The target is a pyocin S6 family toxin immunity protein from the Pseudomonas syringae group.

Target sequence: MAERHRNTVEVIFLSISGFYSDSWDDSLQYEGDITQELEPGVLAAMGWASMQHVPPDEHILTADQVKAVMKILGDPVRNDLVYYIGASVKRIPLPS

Starting minibinder: QNFWSFDPFILDAVIDFAKEKLRERGINALEAIEIRQMSSEDGVIRYRVRVLAADGEEYYVLVDVRVIDEGRVDLELKSIERR

The predicted pose of the binder on its target:
Amino acid sequence: MAERHRNTVEVIFLSISGFYSDSWDDSLQYEGDITQELEPGVLAAMGWASMQHVPPDEHILTADQVKAVMKILGDPVRNDLVYYIGASVKRIPLPS
Amino acid sequence: QNFWSFDPFILDAVIDFAKEKLRERGINALEAIEIRQMSSEDGVIRYRVRVLAADGEEYYVLVDVRVIDEGRVDLELKSIERR
Repeated sequence: MAERHRNTVEVIFLSISGFYSDSWDDSLQYEGDITQELEPGVLAAMGWASMQHVPPDEHILTADQVKAVMKILGDPVRNDLVYYIGASVKRIPLPS
Repeated sequence: QNFWSFDPFILDAVIDFAKEKLRERGINALEAIEIRQMSSEDGVIRYRVRVLAADGEEYYVLVDVRVIDEGRVDLELKSIERR
């Protein structure tokens, strides 16, 4: 039994991704991680009451949501991208 | 739709599988630093694992997971891309 992950804590955070809308190129064009300070504003822009209400799968943003979220992040909106937002998990080591 | 519902045993299995697949390809995988559920359809969940390697590069590993029963899962490698 390998319990190599017992000394970690899981941190859940939001991240927005952007991909070309009409291209065979499916590579990631934009990535923005939402910091804890910005999280409440992004949740409000998405209409989510809390992290517990975030859908488990990636969620496509409407044009209005992209505008609101990217303004919070301080990044320009690219009209050639489709944007998705989703929750990711990090594992952070606990002090030993 | 509670994000808390991530099963830690499934996440551990996905992480170990992703690191193993990188190592099979000569990439010295050190740790998974991020995991995201990408999709869920027909009993298959697709995870994206972000793995830090010893050379300082990061890799995205896509892994499909099907829960069979009683804590048994089938894992399938879908892709590996350098971040």

All structures here were computed rather than measured, as was every verdict on whether a mutation helped, hurt or left binding alone.

Trial 1 made three mutations in the binder: Arg36→Leu, Met38→Phe and Tyr60→Lys. Arg36 had hydrogen-bonded to the target's Ser15, Ser17 and Ser88 and formed a salt bridge with its Glu58. Met38 had rested against that same glutamate, and Tyr60 had hydrogen-bonded to target Glu31. The variant was expected to be a weaker binder than the start, which remained the current lead. It could not be placed reliably on the target, so its contacts offered no explanation.

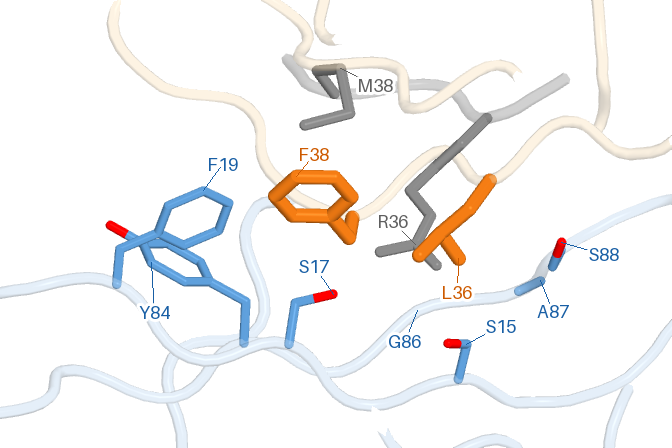
Arg36→Leu and Met38→Phe near target Ser15, Ser17 and Ser88, with old side chains in gray, new ones in orange and target residues in blue. In every panel, a dashed line is a polar contact in that particular model; only those that persist from model to model count as bonds in the text.

Trial 2 tried Trp4→Leu in the binder's N-terminal loop, where the tryptophan had touched target Ile12. Predicted binding was about the same, and the mutation was not kept. Leucine reached the target's Ile12 and Ala87, suggesting that this hydrophobic contact did not require a large ring.

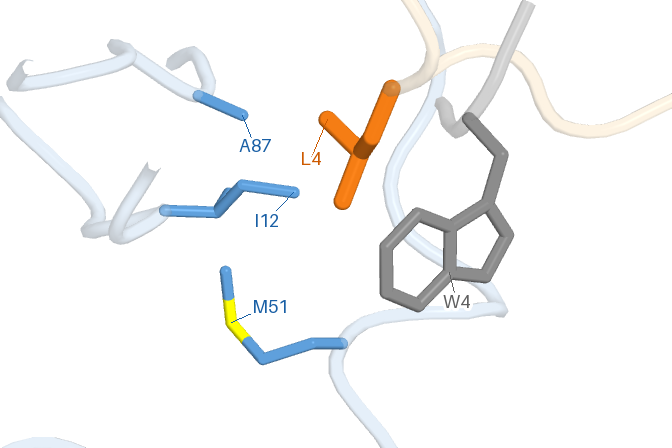
Trp4→Leu near target Ile12, Met51 and Ala87, with the old binder overlaid on the new pose.

Trial 3 paired Met38→Leu, in the binder's first strand, with Gly71→Thr in a loop. Met38 had lain against target Glu58, while Gly71 had no lasting target contact. The result was expected to be a stronger binder and became the current lead. Leu38 still touched Glu58 and added a backbone hydrogen bond to it, whereas Thr71 stayed off the target. Leucine may have settled the strand into better alignment, though neither mutation was tested alone.

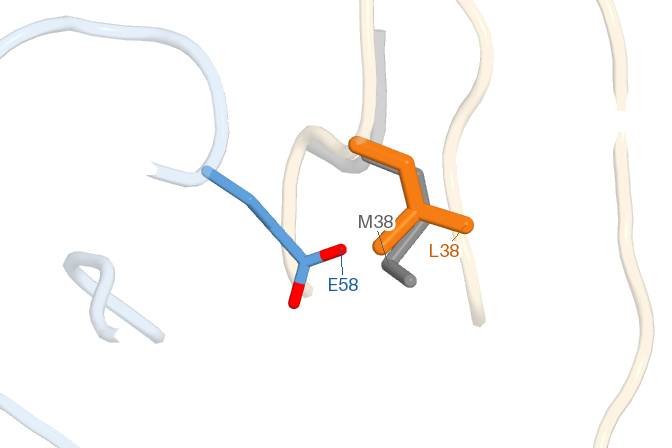
Met38→Leu beside target Glu58.

Trial 4 reversed a charge in the same strand with Glu34→Lys. The glutamate had contacted the target's Phe13 and Ser88, but also sat near its acidic Glu31 and Asp33. A stronger binder was predicted, and Lys34 was carried forward. The lysine still leaned on Phe13 and Ser88, hydrogen-bonded to target Ser15 and formed salt bridges with both acids. Turning repulsion into attraction was the likely benefit.

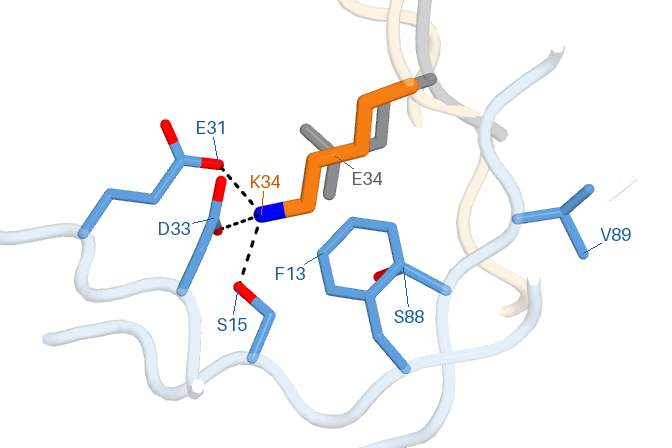
Glu34→Lys among target Phe13, Ser15, Glu31, Asp33 and Ser88.

Trial 5 combined Lys34→Leu with Leu38→Ala. Lys34 had paired with the target's Glu31 and Asp33, and Leu38 had held its Glu58. This design was expected to be a much weaker binder than the current lead and was dropped. Leu34 contacted target Val89 instead, and Ala38 only grazed target Asp57. Losing the salt bridges and the backbone bond to Glu58 probably both mattered.

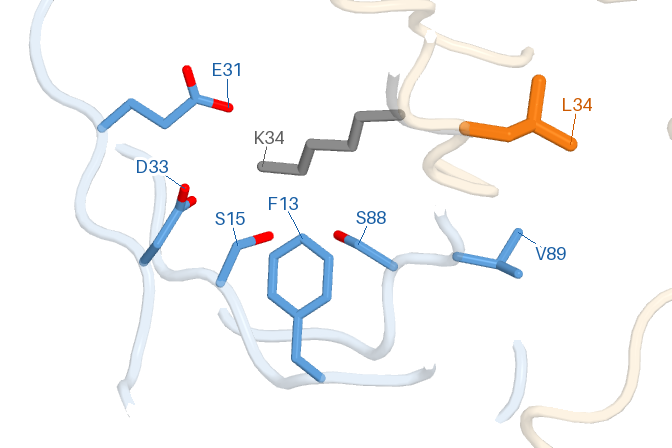
Lys34→Leu near target Phe13, Glu31, Asp33 and Val89.

In trial 6, Glu57→Ser changed a residue in the binder's third strand that had no persistent contact with the target. The design was expected to be neither a stronger nor a weaker binder, so the current lead stood. Serine made no contact either, consistent with a position outside the interface.

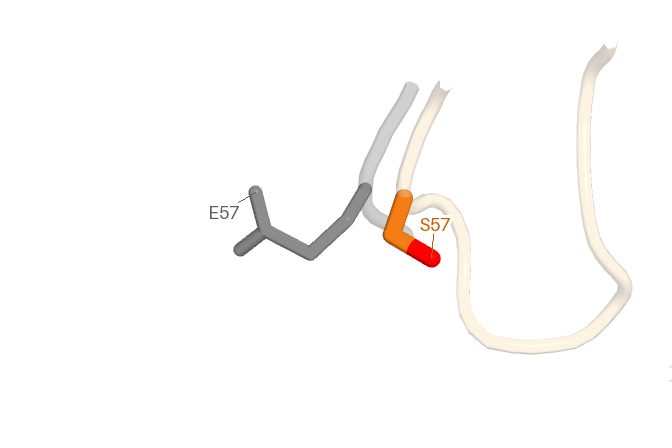
Glu57→Ser, with no target residue close enough to draw.

Trial 7 introduced Asp16→Ser in the first helix and Gln37→Glu in the first strand. Asp16 had not engaged the target, while Gln37 had touched its Pro56 and hydrogen-bonded to its Asp57. The pair was expected to give a weaker binder and was discarded. Ser16 stayed clear, but Glu37 lost the hydrogen bond and put a negative charge beside Asp57, making repulsion the likeliest cause.

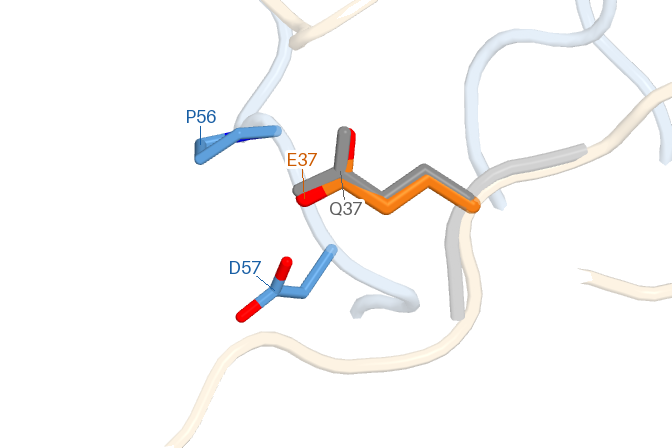
Gln37→Glu next to target Pro56 and Asp57.

Trial 8 tested Lys34→Glu with Gln37→Arg. The lysine had bridged to target Glu31 and Asp33, and the glutamine had contacted target Pro56 and Asp57. The prediction was for a far weaker binder, and neither mutation was retained. Arg37 did form a salt bridge with Asp57, but Glu34 again faced the like charge of Glu31. Given trial 4, position 34 probably accounted for much of the loss, leaving the value of Arg37 unresolved.

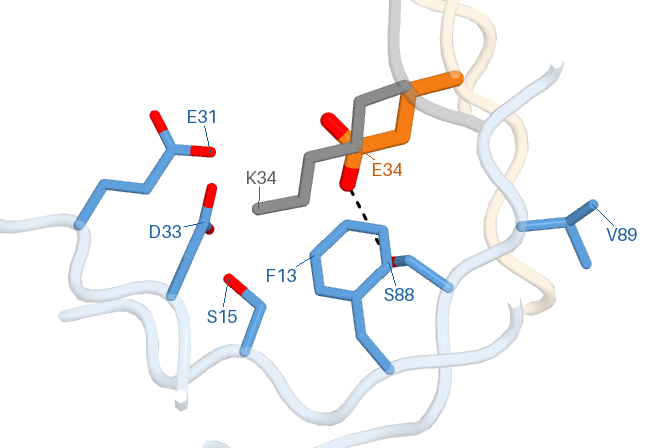
Lys34→Glu near target Phe13, Ser15, Glu31 and Asp33.

Trial 9 made Leu11→Val in the first helix, where leucine had only brushed the target's Glu10 and Arg91. The variant was expected to be a weaker binder, so Leu11 stayed. Valine made the same faint contacts, which did not explain the result. Its branching near the backbone suits helices less well, so the cost may have arisen within the binder.

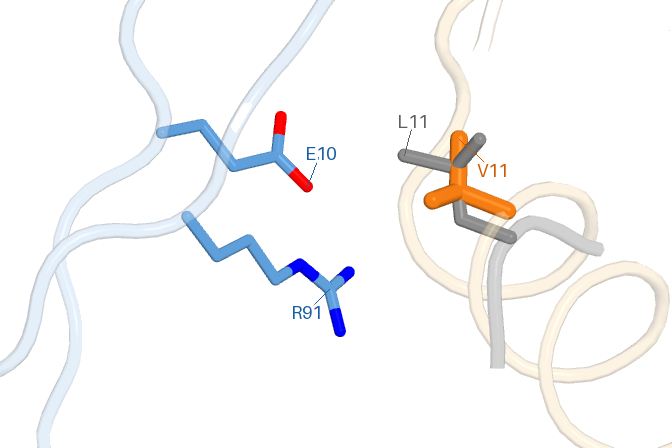
Leu11→Val near target Glu10 and Arg91.

Trial 10 shortened a first-strand side chain with Arg36→Ser. Arg36 had formed a salt bridge with target Glu58, hydrogen-bonded to Ser17 and the backbone of Ser15, and lain along Ile85, Gly86 and Ser88. The serine version was expected to be a stronger binder and took over as the current lead. Ser36 simply hydrogen-bonded to target Ser88. The contacts alone did not account for the gain, but a small side chain may have fitted more easily against the target's strand.

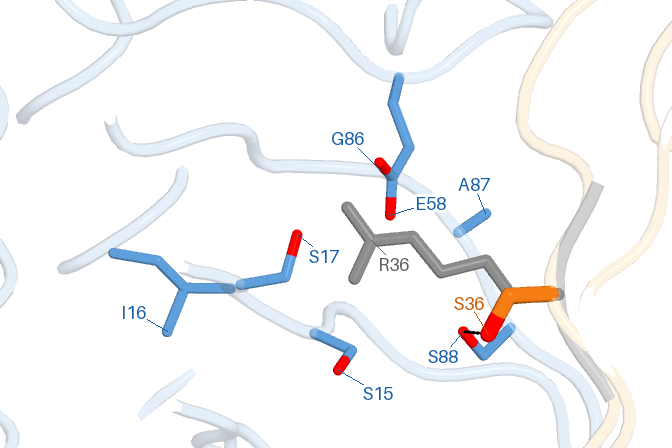
Arg36→Ser near target Ser15, Ser17, Glu58 and Ser88.

Trial 11 brought together Trp4→Phe, Lys19→Phe and Ile33→Leu. In the current lead, Trp4 had rested on the target's Val54, Pro56 and Ala87, Lys19 had no stable contact, and Ile33 had skimmed its Val89 and Lys90. Expected binding hardly moved, and none was adopted. Phe4 touched target Pro56, Ala87 and Ser88, Phe19 stayed away, and Leu33 just reached Lys90. Position 4 again appeared tolerant.

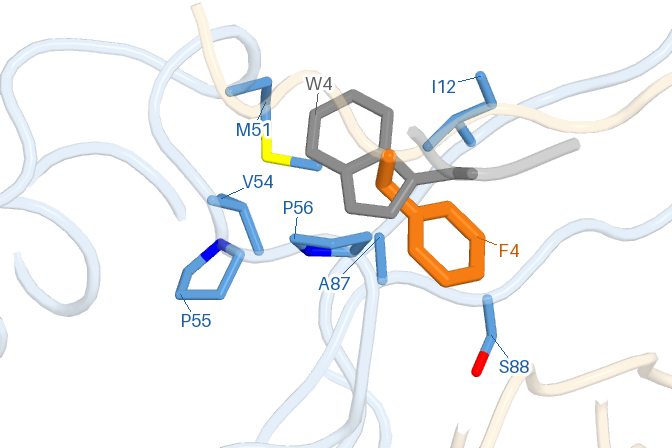
Trp4→Phe near target Val54, Pro56, Ala87 and Ser88.

Trial 12 made Ser36→Gln, replacing the serine that had hydrogen-bonded to target Ser88. A weaker binder was expected, and Ser36 remained. Glutamine bonded to target Glu58 instead, while the binder's Arg48 lost a salt bridge to that residue. Like arginine before it, glutamine may have been too long here, competing with Arg48 for the same partner.

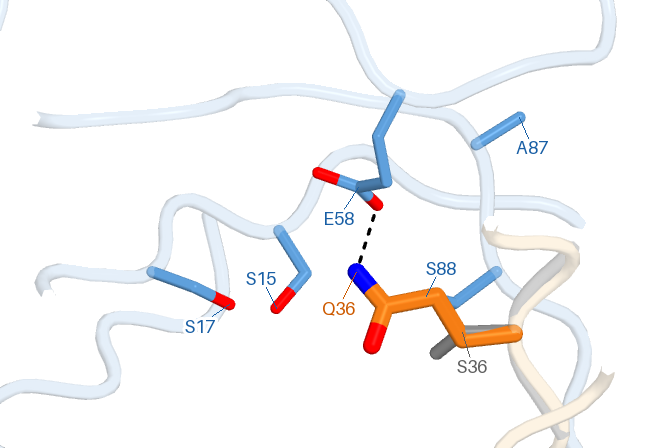
Ser36→Gln near target Glu58 and Ser88.

Trial 13 combined Lys34→Ala, Leu38→Ala and Ser39→Thr. Lys34 had bridged to target Glu31 and Asp33, Leu38 had bonded to the backbone of target Glu58, and Ser39 had lightly touched target Asp57. The design was expected to be a much weaker binder and was set aside. Ala34 retained only the target's Phe13, while Ala38 and Thr39 scarcely reached Glu58. Binder Ser40 also lost its backbone bond to Asp57. As in trial 5, the strand seemed to have loosened at both ends.

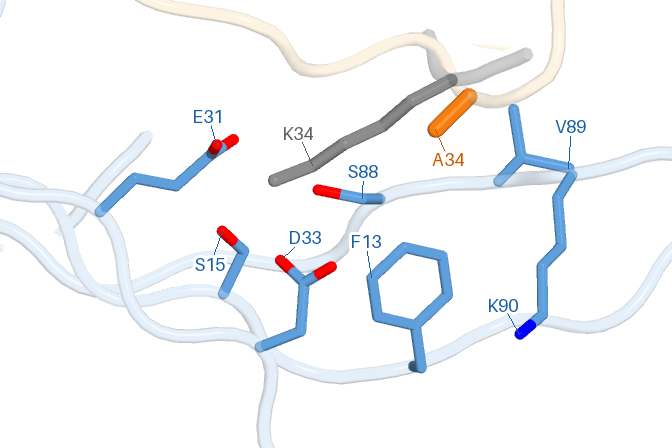
Lys34→Ala near target Phe13, Glu31 and Asp33.

Trial 14 made Phe6→Lys in the N-terminal loop and Asp12→Arg in the first helix. Phe6 had nestled against the target's Ile12 and Val89, and Asp12 had formed a salt bridge with its Arg91. The computed outcome was a far weaker binder, leaving the current lead in place. Neither new residue held on to the target. Lysine is a poor match for a hydrophobic patch and arginine would repel Arg91, so either or both could have been responsible.

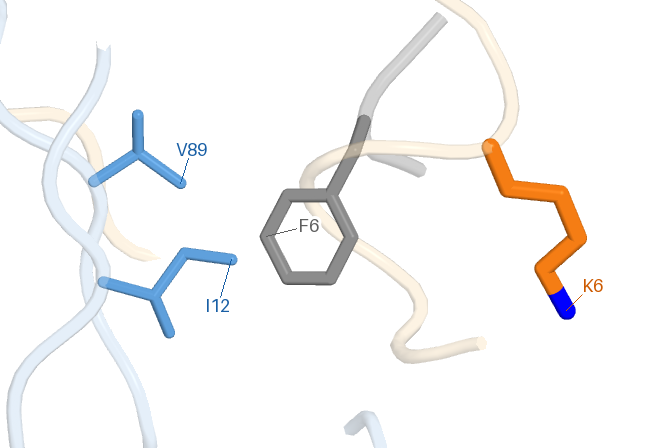
Phe6→Lys beside target Ile12 and Val89.

Trial 15 tried Gln1→Asn, Trp4→Gly and, in the fourth strand, Glu81→Gln. Gln1 had been free of the target, Trp4 had covered its Val54, Pro56 and Ala87, and Glu81 had touched its Ser27. Together they were expected to make a stronger binder, and all were kept. Asn1 met target Gln52, Gly4 made no lasting contact, and binder Phe6 gained target Ala87. Gln81 added a hydrogen bond to target Asp26, which a glutamate would tend to repel. Removing that charge or freeing the loop may have helped, but the effects could not be separated.

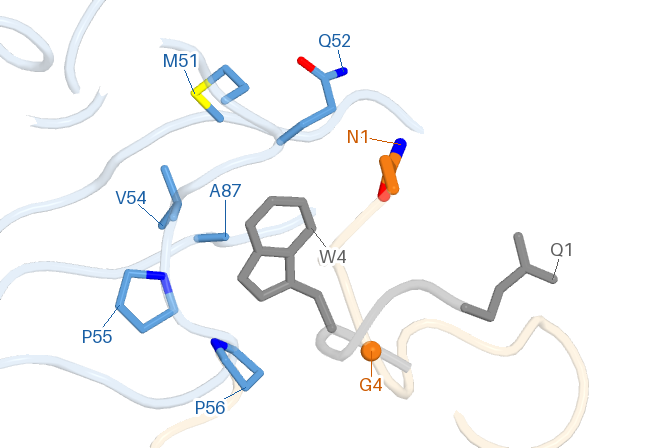
Trp4→Gly and Gln1→Asn near target Gln52, Val54, Pro56 and Ala87.

Trial 16 placed aromatic rings at two positions without regular target contacts, through Asp7→Tyr and Lys19→Phe. The variant was expected to be about as strong a binder as the current lead and was not taken forward. Neither ring engaged the target, which probably explained the lack of change.

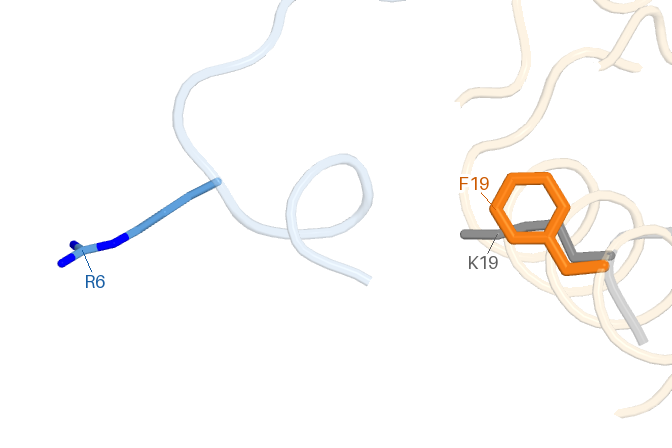
Lys19→Phe with target Arg6.

The best design overall came from trial 15 and was expected to be a far stronger binder than the start, with a confidently predicted interface. It carried Gln1→Asn, Trp4→Gly, Glu34→Lys, Arg36→Ser, Met38→Leu, Gly71→Thr and Glu81→Gln.

Final sequence: NNFGSFDPFILDAVIDFAKEKLRERGINALEAIKISQLSSEDGVIRYRVRVLAADGEEYYVLVDVRVIDETRVDLELKSIQRR

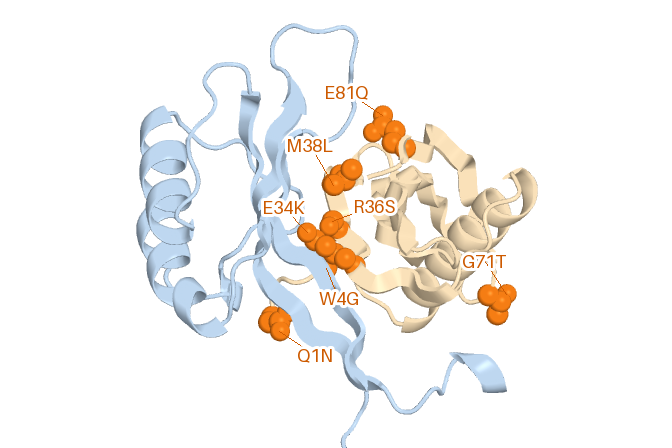
The final complex, with the target in pale blue, the binder in pale orange and side chains that differ from the start as orange spheres.

For this target, the predictions favored a binder strand anchored by backbone hydrogen bonds, from Ile35 to target Val89 and from Leu38 and Ser40 to target Glu58 and Asp57. The clearest side-chain preferences were lysine at binder position 34, facing target Glu31 and Asp33, and a small serine at 36, facing target Ser88. Mutations made in groups also supported Gln37, Leu38 and a neutral Gln81 near acidic target residues.

Beside the strand, the favored design set Phe3 and Phe6 on the hydrophobic patch around target Ile12 and Ala87, kept Leu11 in the helix, and paired Asp12 with target Arg4 and Arg91. Binder position 4 did not need a large side chain. The predictions argued against acids at binder positions 34 and 37, long side chains at 36, valine at 11, shrinking 38 while removing Lys34, and positive charges at 6 and 12 together.